Researcher: The target is a DUF1492 domain-containing protein from Clostridium sp., possibly a single domain of it: MTYQEKVKFLKRYQQIDMEINQLLLEKSEIFALGTKITPTYSNMPKGTGTSDKVQSTIEKLEAQENKINQKVDLLYKVKEDIEKTLYTVKDDTLRVLLRYRYINGLTWEKIAVNMHYTYQWVCKLHGEALRKLRVDSN

The starting binder is a nanobody: DVQLVESGGGVVQPGGSLRLSCVASGYTGSFAMMGWYRQAPGKEREKVAHIPMDGDTLYADSAKGRFTISRDESKNTVYLQMNSLRPEDTAAYYCRAMGPRDDEDYWGQGTLVTVSS

Predicted structure:
């Protein structure tokens, strides 16, 4: 497995987290639009406007919530896969570095500060960690 | 056996653009970090930009917003796109590549960039 493929595998957690955040924003938009009242008059029977809009909004919110729940379940499974894969790296320091980056989402500069290393040294340790990392492809 | 060869330097007017390239040969695998440094006459060599394996770039304050570092893994090549060049950017520009192992730290010979009216 190439270093680029290993990085893509490790970034899956952050990618799914961003997708969940997008779904949550969309849910807020569905709620905002569904609670907006717009007066409309026509020759049609009364009682179809606001009540139908509320029911349609409830159904859209339920569908969106189901999408979010599916992604949250996937997020936990992906986190477990990444956590197991991190333990293929025997060195505790290298494993902490990978966790800082790919689970905690820290920048390389902040990781260097937290571990009391130079930026250049953290980059070398990252490369060494990826070299030792074994990702089972299937 | 590892060699880094820079190209793309030259003379340009203020506000102009240049693109530097650095090709690495004789190295198997991927570098943990590639970067650009510069040294103006009478000054110490300073960092300009770094790009580690995951592509999360780091720039010196003097380069932010004007310079862009990128790498092509298939060619073991790193680039520096320099826009809005100023006379203060006049320097010899050096490519650096560091592998994951302790003894893998390589430098190019440098390419000259001159920004003058």
């Amino acid at each position: 497995m190439t270093y680029q493929e290993k990085v893509k595998f490790l970034k899956r957690y952050q990618q799914i987290d961003m997708e969940i955040n997008q779904l949550l924003l969309e849910k807020s938009e569905i709620f905002a639009l569904g609670t907006k009242i717009t007066p409309t008059y026509s020759n049609m029977p009364k009682g179809t406007g606001t009540s139908d809009k509320v029911q349609s909004t409830i159904e859209k919110l339920e569908a969106q919530e189901n999408k979010i729940n599916q992604k949250v379940d996937l997020l936990y499974k992906v986190k477990e896969d990444i956590e197991k894969t991190l333990y293929t790296v025997k060195d505790d320091t290298l494993r902490v570095l990978l966790r800082y980056r790919y689970i905690n989402g820290l920048t390389w500069e902040k990781i260097a500060v937290n571990m009391h290393y130079t930026y250049q040294w953290v980059c070398k340790l990252h490369g060494e960690a990826l070299r030792k990392l074994r990702v089972d492809s299937n | 056996d590892v060699q880094l060869v820079e190209s793309g330097g030259g003379v340009v007017q203020p506000g102009g653009s240049l693109r530097l390239s650095c090709v690495a040969s004789g190295y198997t695998g991927s570098f943990a970090m590639m970067g650009w440094y510069r040294q103006a006459p009478g000054k110490e060599r300073e960092k300009v930009a770094h790009i580690p394996m995951d592509g999360d770039t780091l720039y010196a304050d003097s380069a932010k917003g004007r310079f862009t570092i990128s790498r092509d893994e298939s060619k073991n090549t790193v680039y520096l796109q320099m826009n809005s060049l100023r006379p203060e950017d006049t320097a010899a520009y050096y490519c650096r590549a560091m592998g994951p192992r302790d003894d893998e730290d390589y430098w190019g010979q440098g390419t000259l960039v001159t920004v003058s009216s």

Where does it sit?

Modeller: On a mostly helical site that includes target Y3, Q4, V7, R101, W108, Y119 and K124. Numbering is sequential along each chain, with no antibody scheme. All structures and outcomes here are computed predictions, not measurements. Each design is compared with the reference, the best so far.

Researcher: Binder D54, in CDR2, contacts target V7, W108 and H126, forms a salt bridge with R101, and hydrogen-bonds to W108 and, through backbone, K11. Is D54I tolerated?

Modeller: No, predicted affinity falls, and the complex cannot be modelled reliably. Isoleucine has no charge or polar group, which probably costs the side-chain bonds.

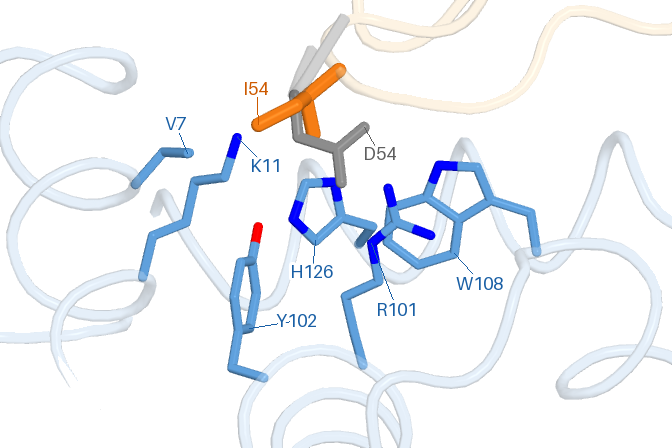
D54I near target V7, K11, R101 and W108, with the old side chain gray, the new one orange and target residues blue. Each close-up shows one of several predicted models, with close polar atoms joined by dashes; the text counts only contacts that most of the models share.

Researcher: Nearby, binder D56 rests against target W108 and pairs with R101. Does D56T gain or lose affinity?

Modeller: It is predicted to lose affinity. Threonine keeps W108, but the salt bridge becomes a hydrogen bond, and binder E73 loses its bond to target Q4. Threonine may fit this spot less well.

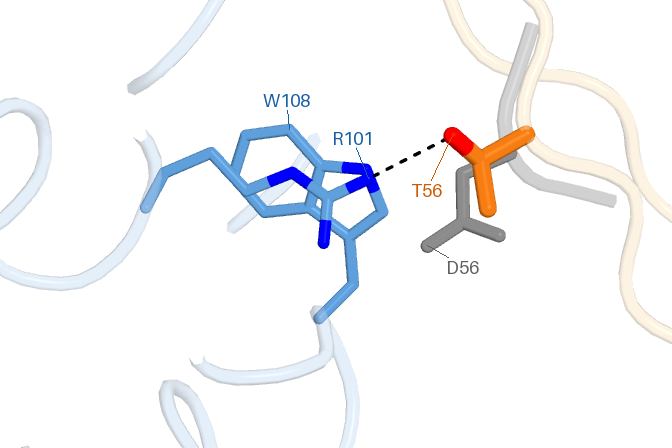
D56T beside target R101 and W108.

Researcher: In CDR3, binder G99 makes a backbone hydrogen bond to target K124. What change is expected for G99D?

Modeller: A large predicted decrease, with no dependable pose. A nearby lysine might seem to suit aspartate, so the contacts don't explain this.

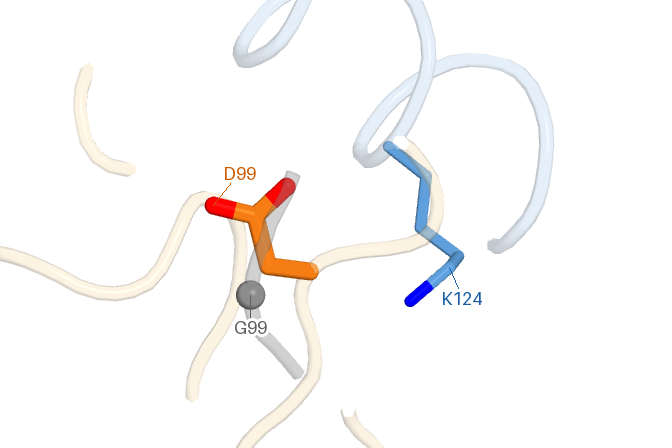
G99D laid onto the reference pose, with target K124.

Researcher: Is G99F, at that same glycine, tolerated?

Modeller: Yes, predicted affinity is about unchanged, and the reference stays. Phenylalanine only grazes target K124, which trades bonds with binder R101 and E104 for bonds with D102 and D103. The loop seems able to rearrange around bulk.

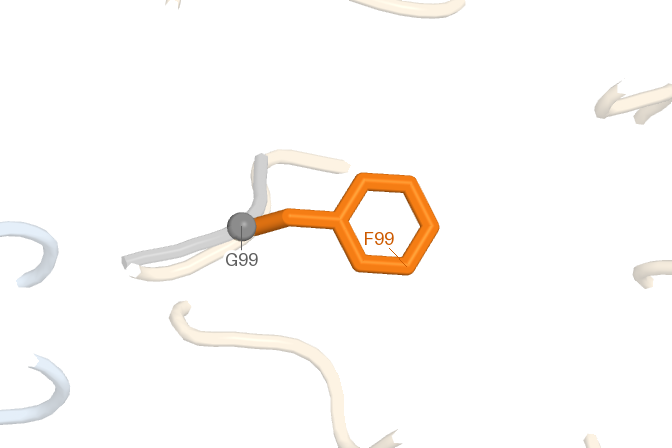
G99F, with no target residue close enough to draw.

Researcher: Binder P100 lies against target G127 and E128. Does P100W gain or lose?

Modeller: It loses predicted affinity, and its placement is uncertain. Tryptophan may crowd the helix, or the loop may need proline's rigidity.

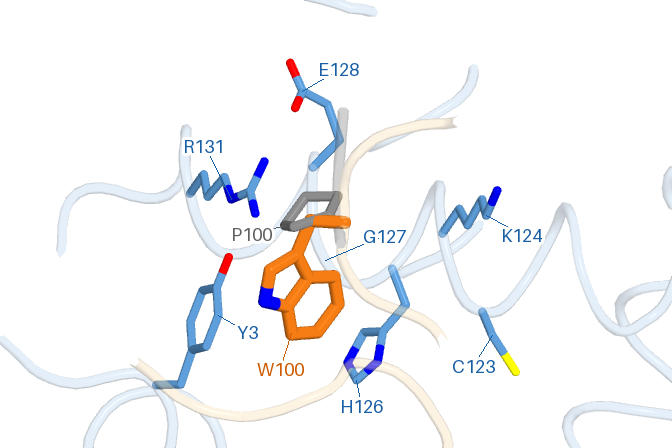
P100W near target G127, E128 and R131.

Researcher: What is expected for D56L with E104Q? Binder D56 contacts target R101 and W108, while CDR3's E104 has a backbone bond to K124.

Modeller: A large decrease in predicted affinity, without a reliable pose. Both mutations remove a negative charge near a basic target residue, but their effects cannot be separated.

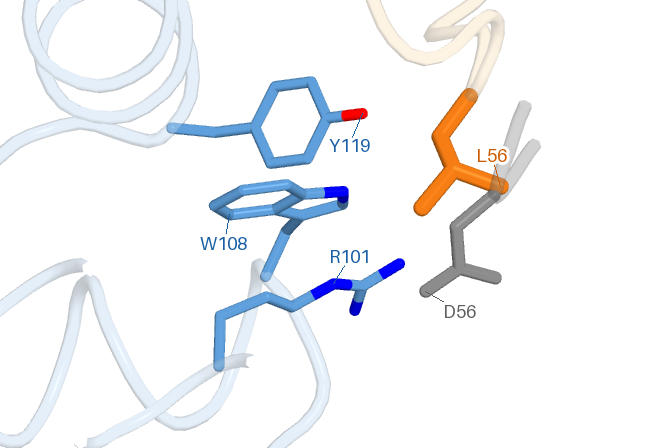
D56L near target R101, W108 and Y119.

Researcher: Is D54N tolerated, given that aspartate's bonds to target R101 and W108?

Modeller: No, predicted affinity drops sharply and no pose is convincing. Asparagine is nearly the same shape but neutral, which suggests the charge matters.

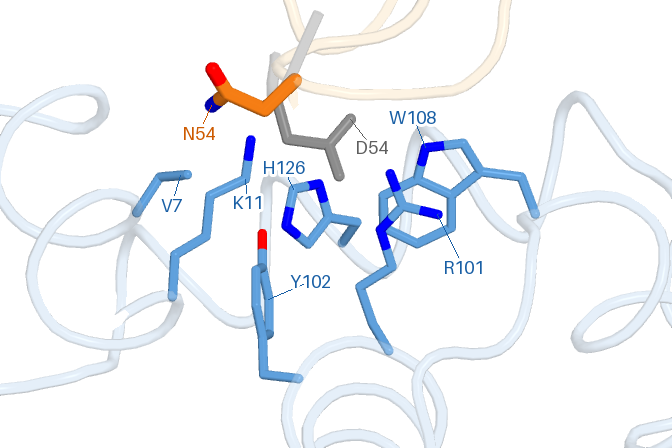
D54N near target K11, R101 and W108.

Researcher: Binder M53, in CDR2, contacts target Y3, G127 and L130, and CDR3's D102 contacts W121. Does M53L with D102G gain or lose?

Modeller: It gains predicted affinity and becomes the reference. Leucine keeps Y3 and L130, while glycine leaves W121 and just brushes K124. A less flexible hydrophobic side chain or a freer CDR3 could be responsible.

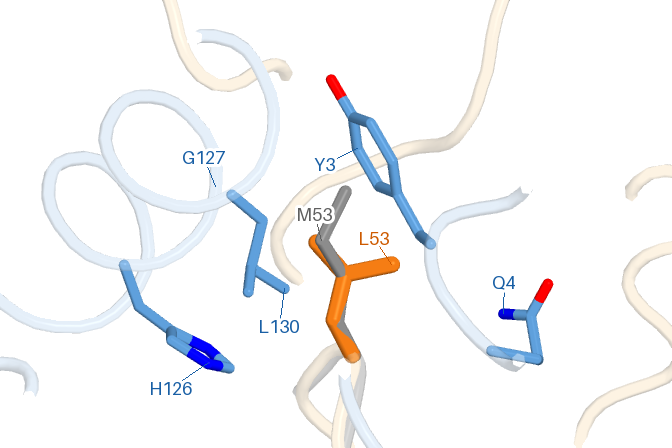
M53L near target Y3, G127 and L130.

Researcher: What is expected for D54Y with G99I, replacing the aspartate paired with target R101 and the glycine bonded to K124?

Modeller: A large predicted decrease, with no trustworthy pose. Losing the aspartate could be enough, though isoleucine may contribute.

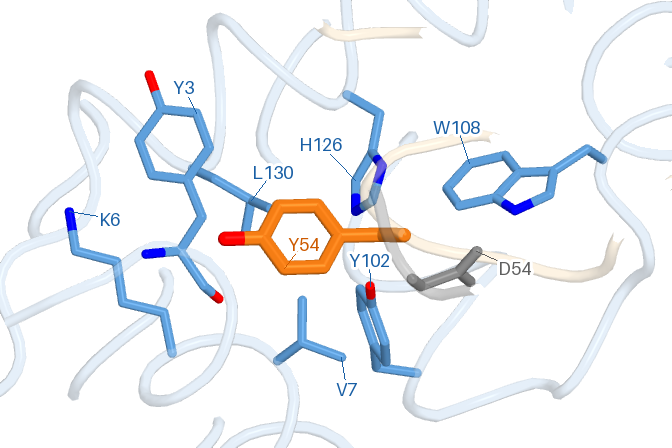
D54Y laid onto the reference pose, near target Y3, V7 and W108.

Researcher: Binder A32, in CDR1, only skims target C123, K124 and G127. Is A32L tolerated?

Modeller: Yes, and predicted affinity even improves, making this the reference. Leucine reaches target Y3 and G127, probably filling space alanine left empty. Binder L53 gains a backbone bond to Q4 but leaves L130. Binder D56 gains T107 and loses its salt bridge, so that bridge appears dispensable.

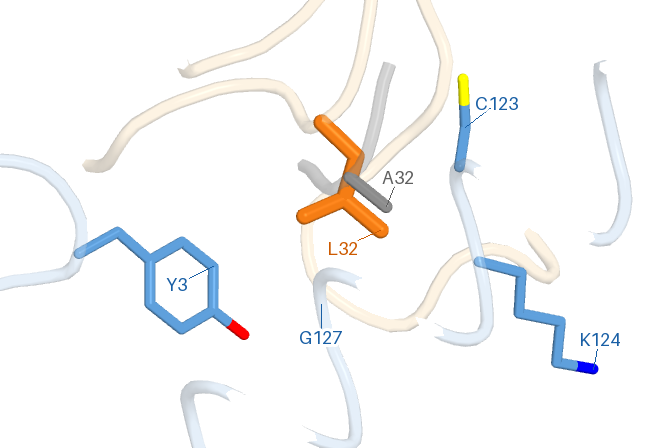
A32L near target Y3, C123, K124 and G127.

Researcher: Does D54E with G102S gain or lose? Binder D54 pairs with target R101, and G102 hardly reaches K124.

Modeller: It loses heavily in the prediction, and the pose is unresolved. Glutamate keeps the charge but may be too long, although serine's share is unknown.

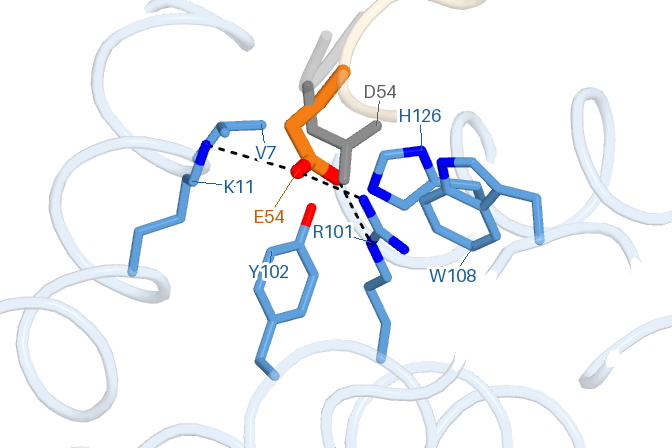
D54E near target K11, R101 and W108.

Researcher: Binder L32 contacts target Y3 and G127, and CDR3's M98 contacts Q120 and C123. What is expected for L32S with M98F?

Modeller: A large predicted decrease. Phenylalanine keeps those contacts and adds K124, but serine falls short of Y3, and binder D56 and P100 lose bonds to target W108 and Y3. Losing leucine's packing is a plausible cause, though neither mutation is isolated.

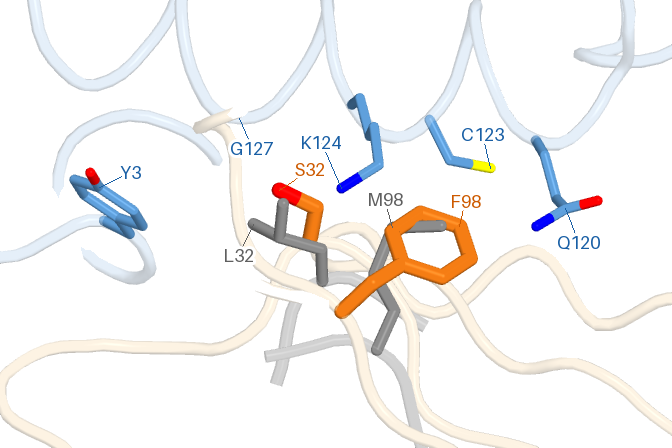
M98F and L32S near target Y3, Q120, C123, K124 and G127.

Researcher: Binder S30, in CDR1, lightly touches target Y3 and Q4, while CDR2's L58 lies against E109 and Y119. Is S30D with L58N tolerated?

Modeller: Yes, predicted affinity rises, and this becomes the reference. D30 settles against Y3 and Q4, bonding to the Q4 backbone, and N58 keeps both contacts while hydrogen-bonding to Y119. Framework K47 also pairs with target E109. Aspartate may suit the exposed backbone at a helix start, and asparagine its polar neighbours, but the credit cannot be divided.

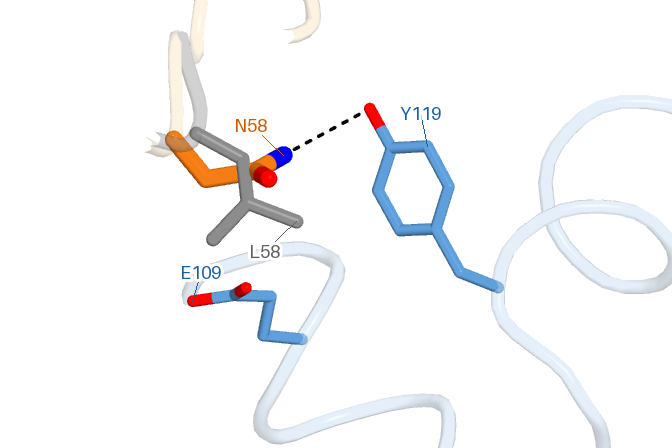
L58N beside target E109 and Y119.

Researcher: Binder D56 now contacts target R101, T107 and W108, and bonds to the W108 backbone. Does D56G gain or lose?

Modeller: It loses much predicted affinity. Glycine makes only glancing contacts, and binder N58 switches its bond from target Y119 to E109. The aspartate probably helps seat CDR2.

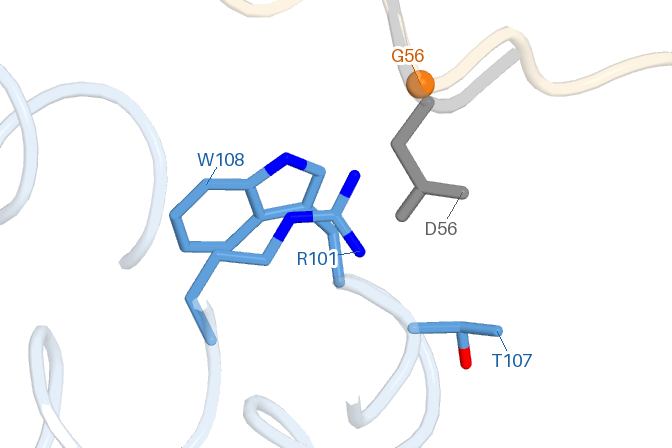
D56G near target R101, T107 and W108.

Researcher: What is expected for D56Y with R96Y, replacing that aspartate and a CDR3 arginine that just grazes target Q120?

Modeller: A large predicted decrease. Y56 keeps the packing but not the bond to the W108 backbone, and Y96 stays marginal. The binder's K47 salt bridge and N58 bond to target Y119 also go. Packing alone may not suffice at 56, though R96Y could contribute.

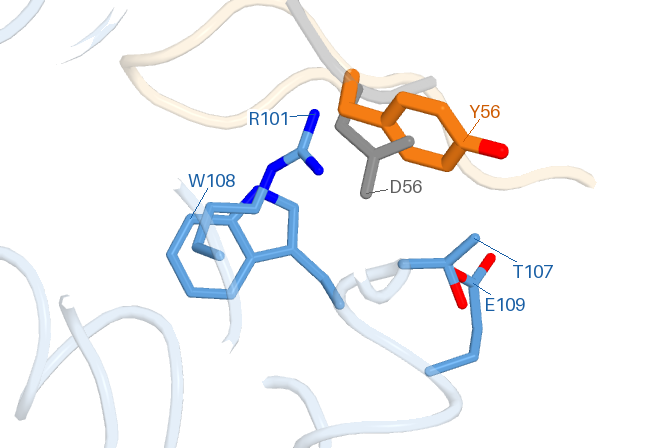
D56Y near target R101, T107, W108 and E109.

Researcher: Which design is best overall?

Modeller: The one carrying S30D, A32L, M53L, L58N and D102G, which has a confidently modelled interface and is predicted to bind far better than the start: DVQLVESGGGVVQPGGSLRLSCVASGYTGDFLMMGWYRQAPGKEREKVAHIPLDGDTNYADSAKGRFTISRDESKNTVYLQMNSLRPEDTAAYYCRAMGPRGDEDYWGQGTLVTVSS

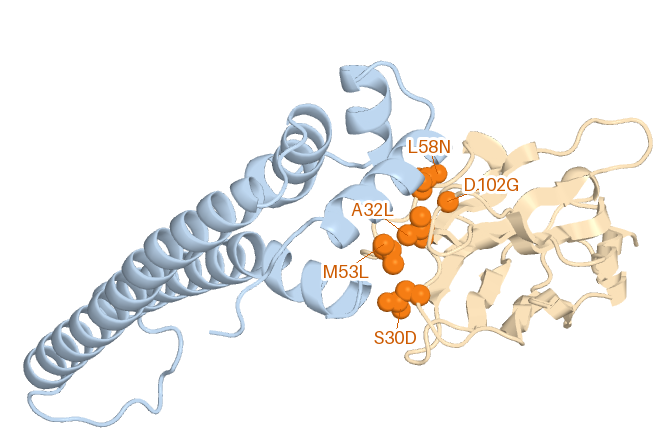
The final complex, with the target pale blue, the binder pale orange and changed side chains as orange spheres.

Researcher: What does this target want from a binder?

Modeller: The predictions favor aspartates at binder 54 and 56, the first pairing with target R101 and bonding to the W108 side chain, the second bonding to the W108 backbone. They favor leucine at 32 against target Y3 and G127. With support only from paired mutations, they also favor leucine at 53 near Y3, glycine at 102, aspartate at 30 by the Q4 backbone and asparagine at 58 by Y119.

They disfavor replacing D54 or D56, even with similar residues, and putting aspartate at 99 or tryptophan at 100. Phenylalanine at 99 is tolerated but brings no predicted gain.